The target is the small subunit of exodeoxyribonuclease 7 from Bacillota: MKKKLKFEEAIRRLEEITDQLSAGCSLDEALKLYAEGAELIRTSSQQLDEAKLKIETLFPQEVLGEDDDE

The starting binder is an 80-residue miniprotein: SEELLREALRASATVRRILEDPAAEETPHSEETKKLLKMTLRFLSKAIDVIAKNAGDNEEAKELVRDIEADRRIVERILQ

This is the structural model for those sequences.
């Protein structure tokens, strides 16, 4: 199956990256690890935002309860 | 090495944009969002420490550390 970085997997990987930084590394290694971690933060944040938006679309409440001209 | 540094600077800008998004200040934060923010804080703190220790005379690496420190301050404010 194509289950890529689920949120929990991303958190686990970010924790691993943080541990690798703690073990000591060269500047180049730290930069690579930082870039990977930053990408995990970006995709995880996007996944959370997309889940929230999807819930609001499926279960509209006060945001979509307004009368409008359309 | 220079390419890695440019990529890291780009990554920092992306993280900054996420953190400065007005939606990040909306409450309540989900448990998953809080977990991500807490893990982000640990990650940024360690990255600051390691990159700063290994920056030497590299002015771009020093600039990156300052950018990450600014990002950490935003995360700390959100978590308060």
């Amino acid at each position: 199956m194509k289950k890529k970085l689920k949120f929990e997997e991303a958190i686990r990987r970010l924790e691993e990256i943080t541990d690798q930084l703690s073990a000591g590394c060269s500047l180049d290694e730290a930069l690579k690890l930082y870039a990977e971690g930053a990408e995990l933060i970006r995709t995880s944040s996007q996944q959370l935002d997309e889940a929230k938006l999807k819930i609001e679309t499926l279960f509209p409440q006060e945001v979509l309860g307004e009368d409008d001209d359309e | 090495s220079e390419e890695l540094l440019r990529e890291a600077l780009r990554a920092s800008a992306t993280v900054r944009r996420i953190l400065e998004d007005p939606a990040a200040e909306e409450t309540p934060h989900s448990e998953e969002t809080k977990k991500l923010l807490k893990m982000t804080l640990r990650f940024l703190s360690k990255a600051i420490d390691v990159i700063a220790k290994n920056a030497g005379d590299n002015e771009e690496a020093k600039e990156l550390v300052r950018d990450i420190e600014a990002d950490r301050r935003i995360v700390e404010r959100i978590l308060q």

The site is largely helical. The binder's first helix lies along target L31, Y34, A38 and R42. Its second covers a hydrophobic stretch that includes target F7, I11, L14, L21 and I41, with charged residues nearby. Every structure and outcome here is computed, with no binding experiment behind it. Each candidate makes several changes to the template, the best binder so far, and replaces it only if predicted to be better.

## Candidate 1

What happens to predicted binding with A8I, E32Q, F43H and V50N? It gets much weaker.

Binder F43 lies against target L14, I17, L21, Y34, G37 and I41. Histidine hydrogen-bonds to the backbone of target Y34 but gives up I17, L21 and I41. Binder N50 trades packing on target L21 for a backbone hydrogen bond, binder I8 reaches further, and the pose shifts. Polar groups may be poor substitutes on this greasy surface.

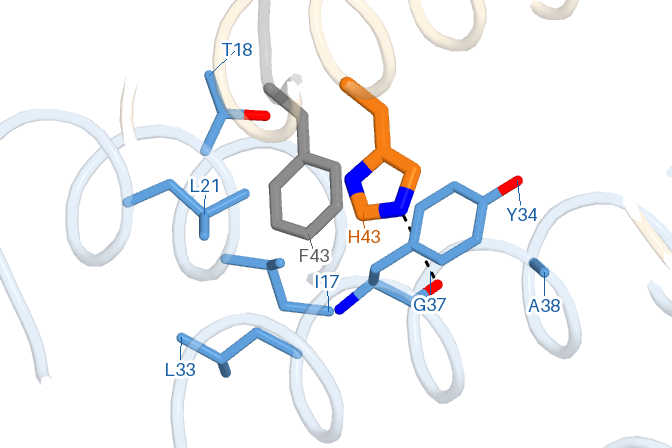
Binder F43H near target I17, L21 and Y34, with the old side chain gray, the new one orange and target residues blue. Only one of the repeated predictions is pictured each time, with dashes for its possible hydrogen bonds; the discussion ignores those that don't recur across predictions.

## Candidate 2

Are L36E, R42K and F43V predicted to improve on the template? No, they are a large step backward.

No reliable pose emerges, so the new contacts are unknown. In the template, binder L36 touches target F7, I11, S44 and S45, and binder R42 pairs with target E15. Charging one hydrophobic anchor while shrinking another, F43, plausibly undermines the interface.

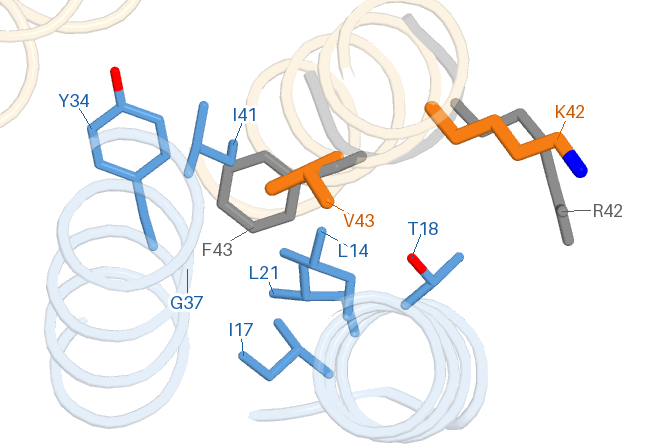
Binder F43V and R42K with target L14, L21, Y34 and I41.

## Candidate 3

Are A8M, S12A, E32M and V50H bad news for predicted binding? Yes, it suffers badly.

Binder H50 hydrogen-bonds to the backbone of target L21 and C25, while binder M8 adds target L31 and A35. Binder A12 only grazes target Y34, and binder L4 and E7 lose target D28 and A35, respectively. As in candidate 1, enlarging position 8 and making 50 polar accompany a large loss; either could be responsible.

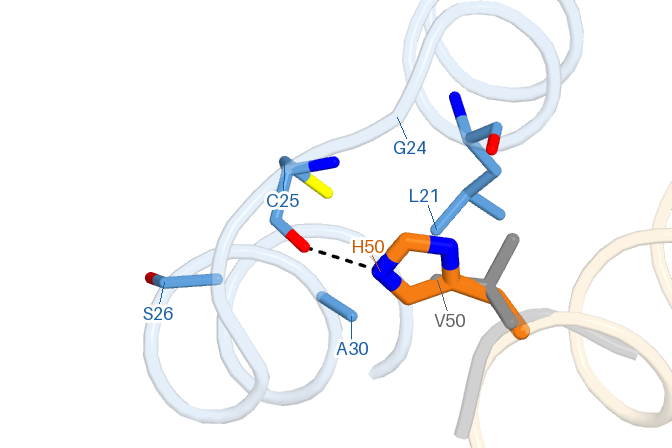
Binder V50H beside target L21, C25 and A30.

## Candidate 4

Is the target expected to be bound less tightly after T14E, V15L, I18V and M39I? No, more tightly.

Binder L15 reaches target I41 as well as A38, and binder S12 gains a hydrogen bond to target Y34. Binder V18 and I39 touch less than their predecessors, and binder E14 hardly meets target R42. A better fit of the first helix may explain the gain. All four changes enter the template.

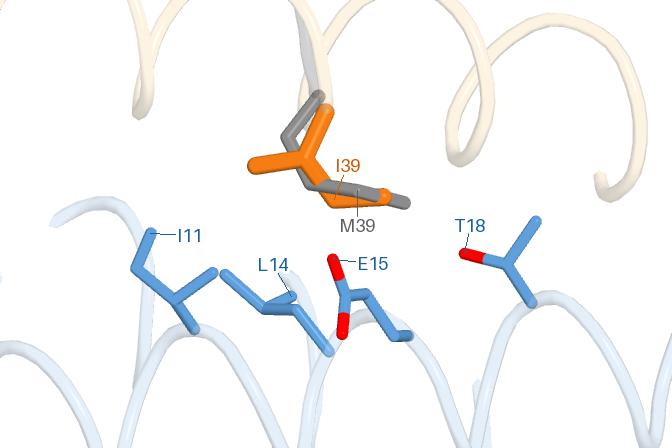
Binder M39I with target I11, L14, E15 and T18.

## Candidate 5

How does predicted binding respond to E14D, E32F and T40I? It weakens.

Binder F32 keeps target F7 but loses L48, and binder L36 leaves target S44 and S45. Positions 14 and 40 keep much the same contacts. The ring may fit poorly at this end of the site and disturb its neighbour.

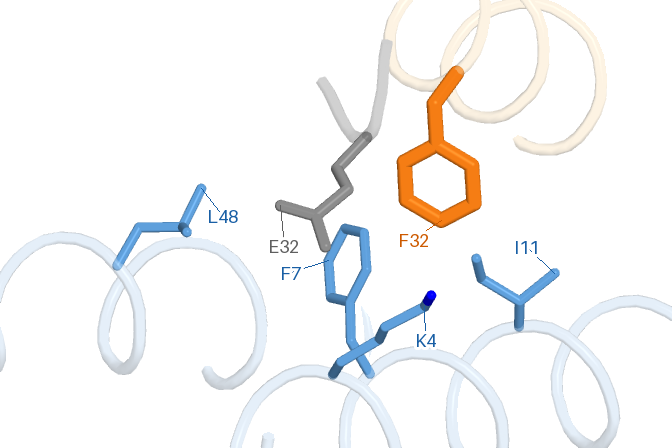
Binder E32F near target K4, F7 and L48.

## Candidate 6

Do P22Y, E32D and F43L make a better predicted binder than the template? Yes, an improvement.

Binder P22 has no lasting contact, whereas tyrosine rests on target S45 and hydrogen-bonds to it. Binder D32 forms a salt bridge with target K4, despite the nearby like charge of target E8, and binder E14 now pairs with target R42. Binder L43 retains only target I17 and L21, so the new polar links may outweigh the lost ring packing. All three changes enter the template.

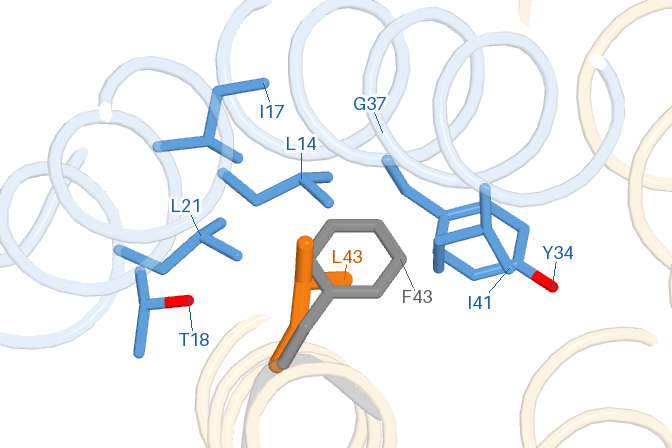
Binder F43L among target I17, L21, Y34 and I41.

## Candidate 7

Do E3R, S12A, I39L and L43F spell trouble for predicted binding? No, they are about neutral.

Binder F43 regains broad packing, including target Y34, G37 and I41, and binder L39 adds target I11. Binder A12 cannot hydrogen-bond to target Y34, and binder R3 makes no stable contact. Gains and losses may cancel.

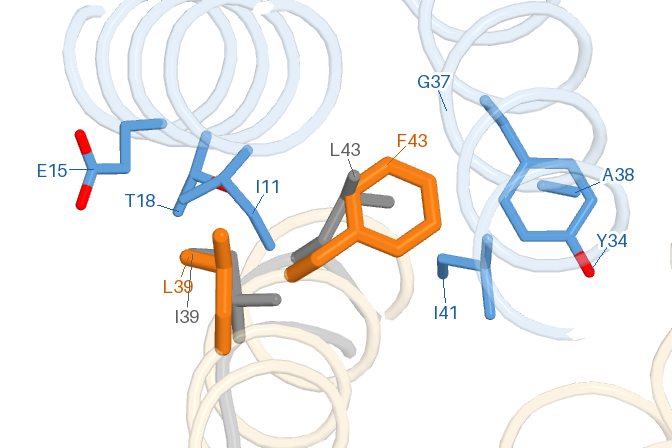
Binder L43F and I39L with target I11, E15, Y34 and I41.

## Candidate 8

Will A8T, E14H, T33K and L43F loosen the modelled hold on the target? Yes, it loosens.

Binder F43 again packs broadly and binder T8 adds target L31, but binder H14 loses the salt bridge to target R42. Position 33 stays marginal. Since phenylalanine is tolerated in candidate 7, suspicion falls more on the lost charge pair or the larger residue at 8.

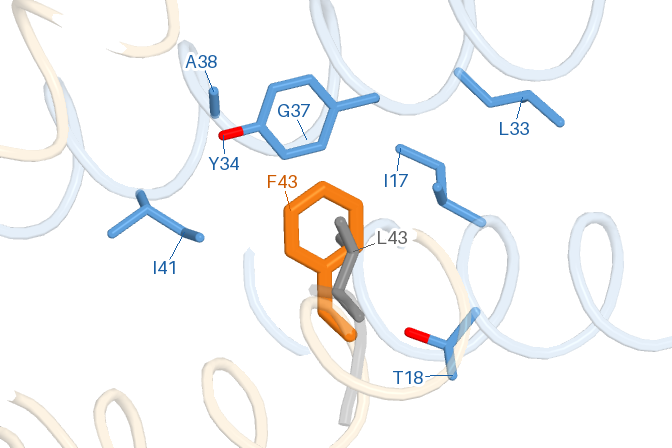
Binder L43F near target I17, Y34, G37 and I41.

## Candidate 9

Where do L5I, A8V, E14Q and L15T take predicted binding? It gets weaker.

Binder Q14 touches target R42 but has no charge to pair with it. Binder T15 loses target I41 and scarcely reaches A38. Binder I5 keeps target L31 and binder V8 gains it, which apparently does not compensate.

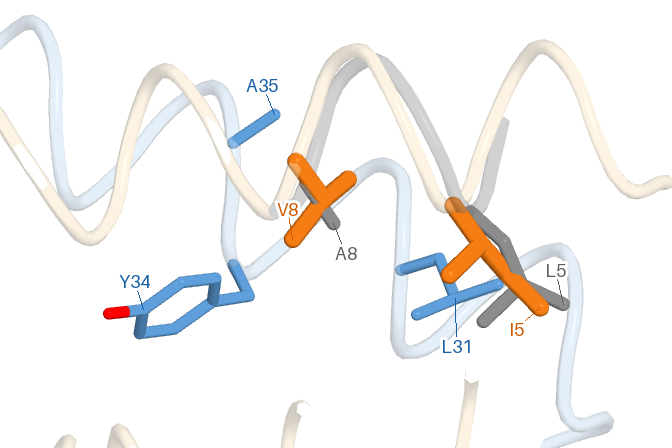
Binder A8V and L5I beside target L31, Y34 and A35.

## Candidate 10

Would L4F, L15F, L36E and K46E be expected to beat the template? No, they fall far behind.

Binder F4, F15 and E46 keep the old partners. Binder E36 hydrogen-bonds to target S44 but loses I41 and S45, placing a carboxylate against target F7 and I11. Binder Y22 also loses its hydrogen bond. Burying that charge is a likely cost, consistent with candidate 2.

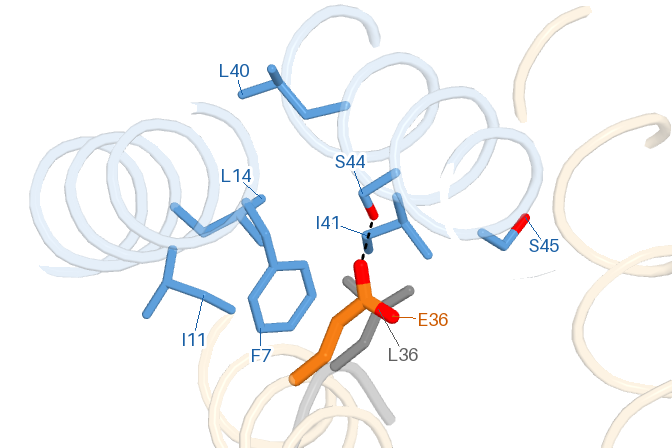
Binder L36E among target F7, I11, I41 and S44.

## Candidate 11

Is predicted binding hurt by E14W, A47F and N54V? Yes, severely.

Binder W14 replaces the salt bridge to target R42 with simple packing, and binder V54 stays on target L27. Binder A47 touches only target Y34; phenylalanine also reaches L21 and L33, while binder L43 loses target L21. The ring may crowd its neighbour out.

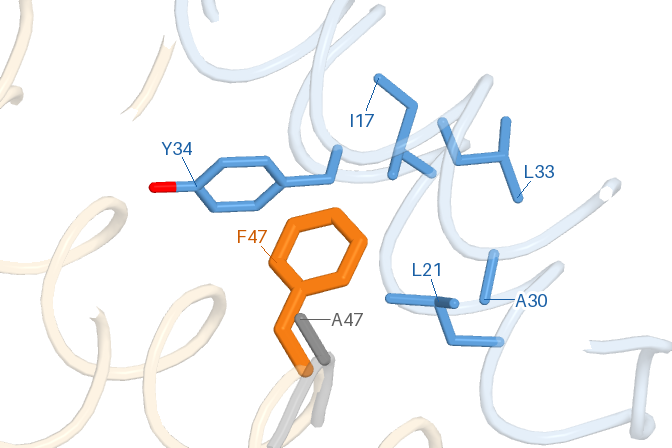
Binder A47F near target L21, L33 and Y34.

## Candidate 12

Is the target predicted to be held less tightly after L4I, L5K and D32E? No, about equally tightly.

Binder I4 and K5 keep the old partners, lysine presumably meeting target L31 with its carbon chain. Binder E32 still lies on target F7 and L48, but loses both the salt bridge to K4 and the close approach to E8. These electrostatic effects may offset each other.

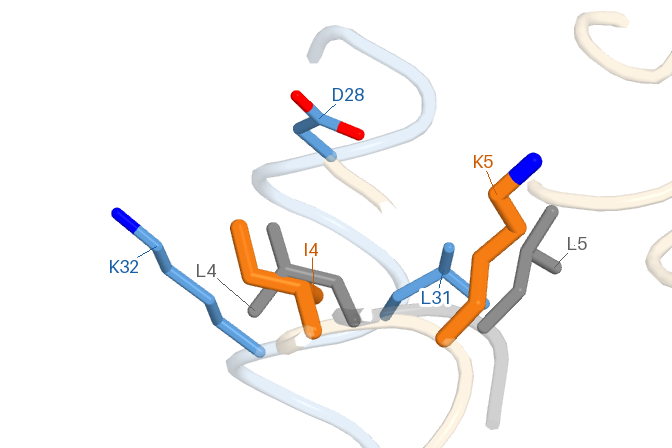
Binder L4I and L5K with target D28, L31 and K32.

## Candidate 13

What becomes of predicted binding with A11I, D32N, T33S and L44Y? It is roughly unchanged.

Binder I11 adds target A38, and binder Y44 settles on target Y34. Binder L43 moves from target I17 and L21 to Y34 and G37. Binder N32 keeps its packing without the salt bridge, again suggesting that this pair is dispensable.

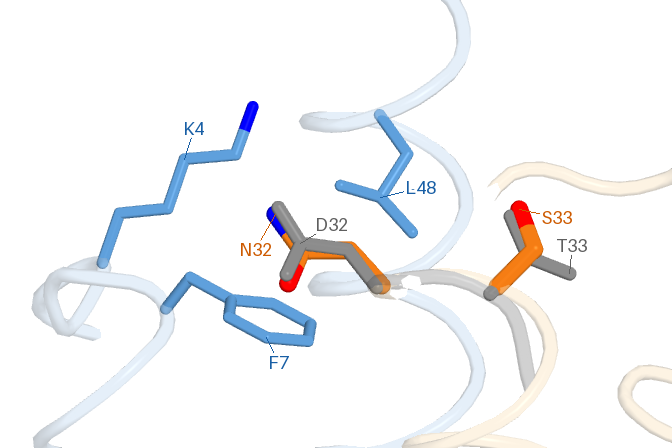
Binder D32N and T33S near target K4, F7 and L48.

## Candidate 14

Are A11G, V50A, N54G and A70E a predicted advance on the template? No, they come out about level.

The smaller binder residues only brush the target: 11 near A38, 50 near L21 and A30, and 54 near L27. Binder E70 has no steady partner. Packing at these positions seems to contribute little, so any harm from N50 or H50 would more likely reflect polarity or bulk than the absence of valine.

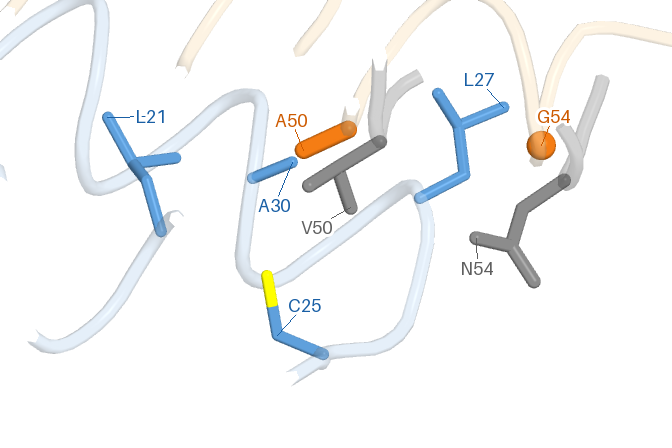
Binder V50A and N54G beside target L21, L27 and A30.

## Candidate 15

Are L5F, R42N and L44D bad news for modelled binding? No, they make little difference.

Binder F5 adds target L27 to L31, and binder N42 rests on target T18, while binder S12 loses its hydrogen bond. Binder D44, like leucine, hardly touches target Y34, which may be why its charge is tolerated.

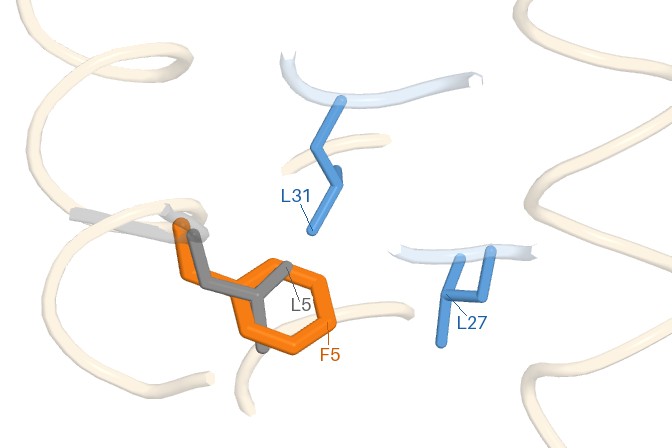
Binder L5F with target L27 and L31.

## Candidate 16

Should we expect a looser grip after S1T, L43I and L44A? Yes, predicted binding drops.

Binder T1 keeps its backbone hydrogen bond to target D28. Binder I43 exchanges target I17 and L21 for L14 and Y34, while binder A44 and S12 lose touch with target Y34. Branching next to the backbone may suit position 43 poorly, as valine also hints, though neither is tested alone.

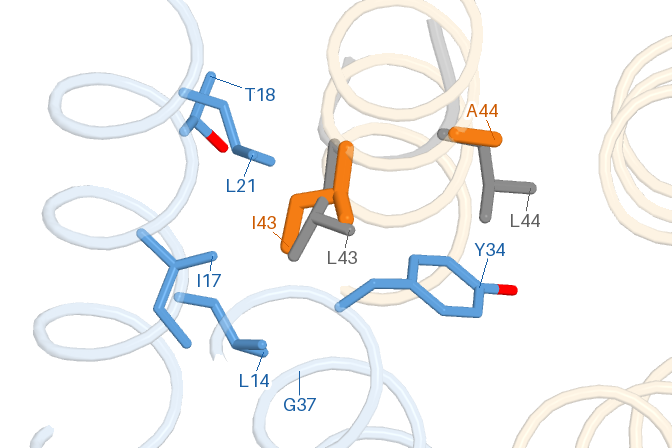
Binder L43I among target L14, I17, L21 and Y34.

## Candidate 17

What do I39R, N54M and I68L do to predicted binding? Very little.

Binder R39 lies along target I11 and L14 and forms a salt bridge with E15, its long chain suiting this mixed surface. Binder M54 adds target S26, and binder L68 stays on target Y34. Losing the hydrogen bond from binder S12, and some packing, may absorb any gain.

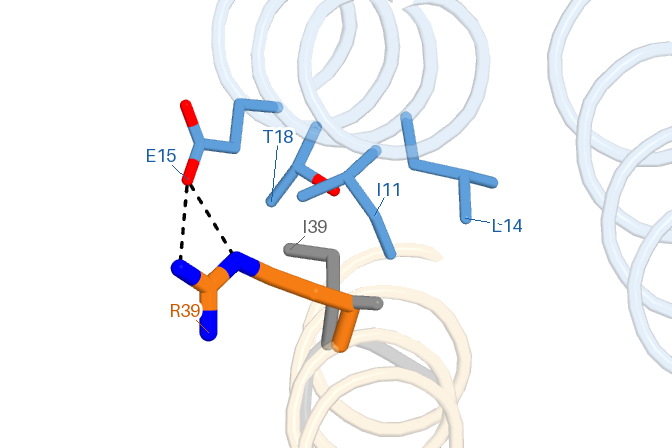
Binder I39R with target I11, L14 and E15.

## Candidate 18

Are D32L, L64M and I68K predicted to surpass the template? No, they are a step backward.

Binder L32 keeps target F7 and L48 without the salt bridge, binder M64 meets target L31, and binder K68 puts a charged side chain against target Y34. Binder L43 loses target I17 and L21. Candidate 13 tolerates similar losses, so the contacts do not settle the cause.

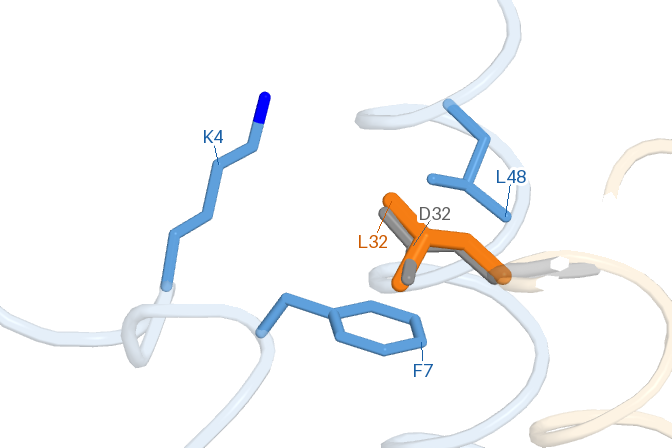
Binder D32L near target K4, F7 and L48.

## What the target wants

The best design is candidate 6, which carries T14E, V15L, I18V, P22Y, E32D, M39I and F43L: SEELLREALRASAELRRVLEDYAAEETPHSEDTKKLLKITLRLLSKAIDVIAKNAGDNEEAKELVRDIEADRRIVERILQ

It is predicted to bind far better than the starting design, with a confidently modelled interface.

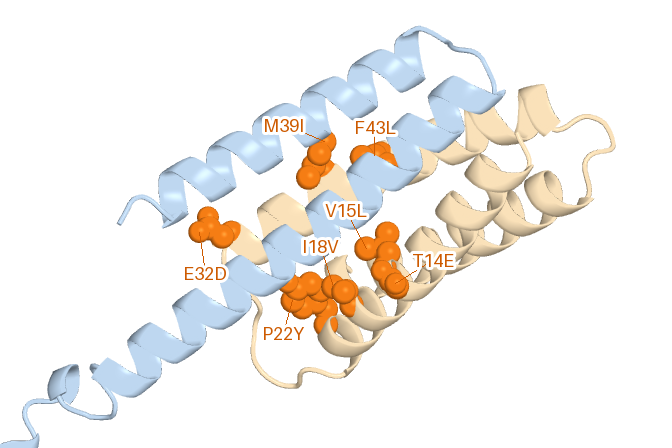
The final complex, with the target pale blue, the binder pale orange and side chains that differ from the start as orange spheres.

Because changes always come in groups, each preference is an inference. The predictions favor a hydrophobic core on the binder: leucine at 36 against target F7 and I41, leucine at 15 against target A38 and I41, and leucine or phenylalanine at 43 against target I17 and L21. Alanine appears to suit binder positions 8 and 47, both facing target Y34.

Around that core, they favor glutamate at binder 14 for target R42, tyrosine at 22 for target S45, and aspartate, glutamate or asparagine at 32, near target K4. Binder 39 accepts isoleucine, leucine or arginine, and positions 5, 11, 44 and 54 tolerate varied side chains.

The predictions argue against glutamate at binder 36, histidine, valine or isoleucine at 43, larger residues at 8 and 47, hydrophobic residues at 32, asparagine or histidine at 50, and replacing E14. Added contacts alone are a poor guide, since several candidates gain them and still fall in predicted binding.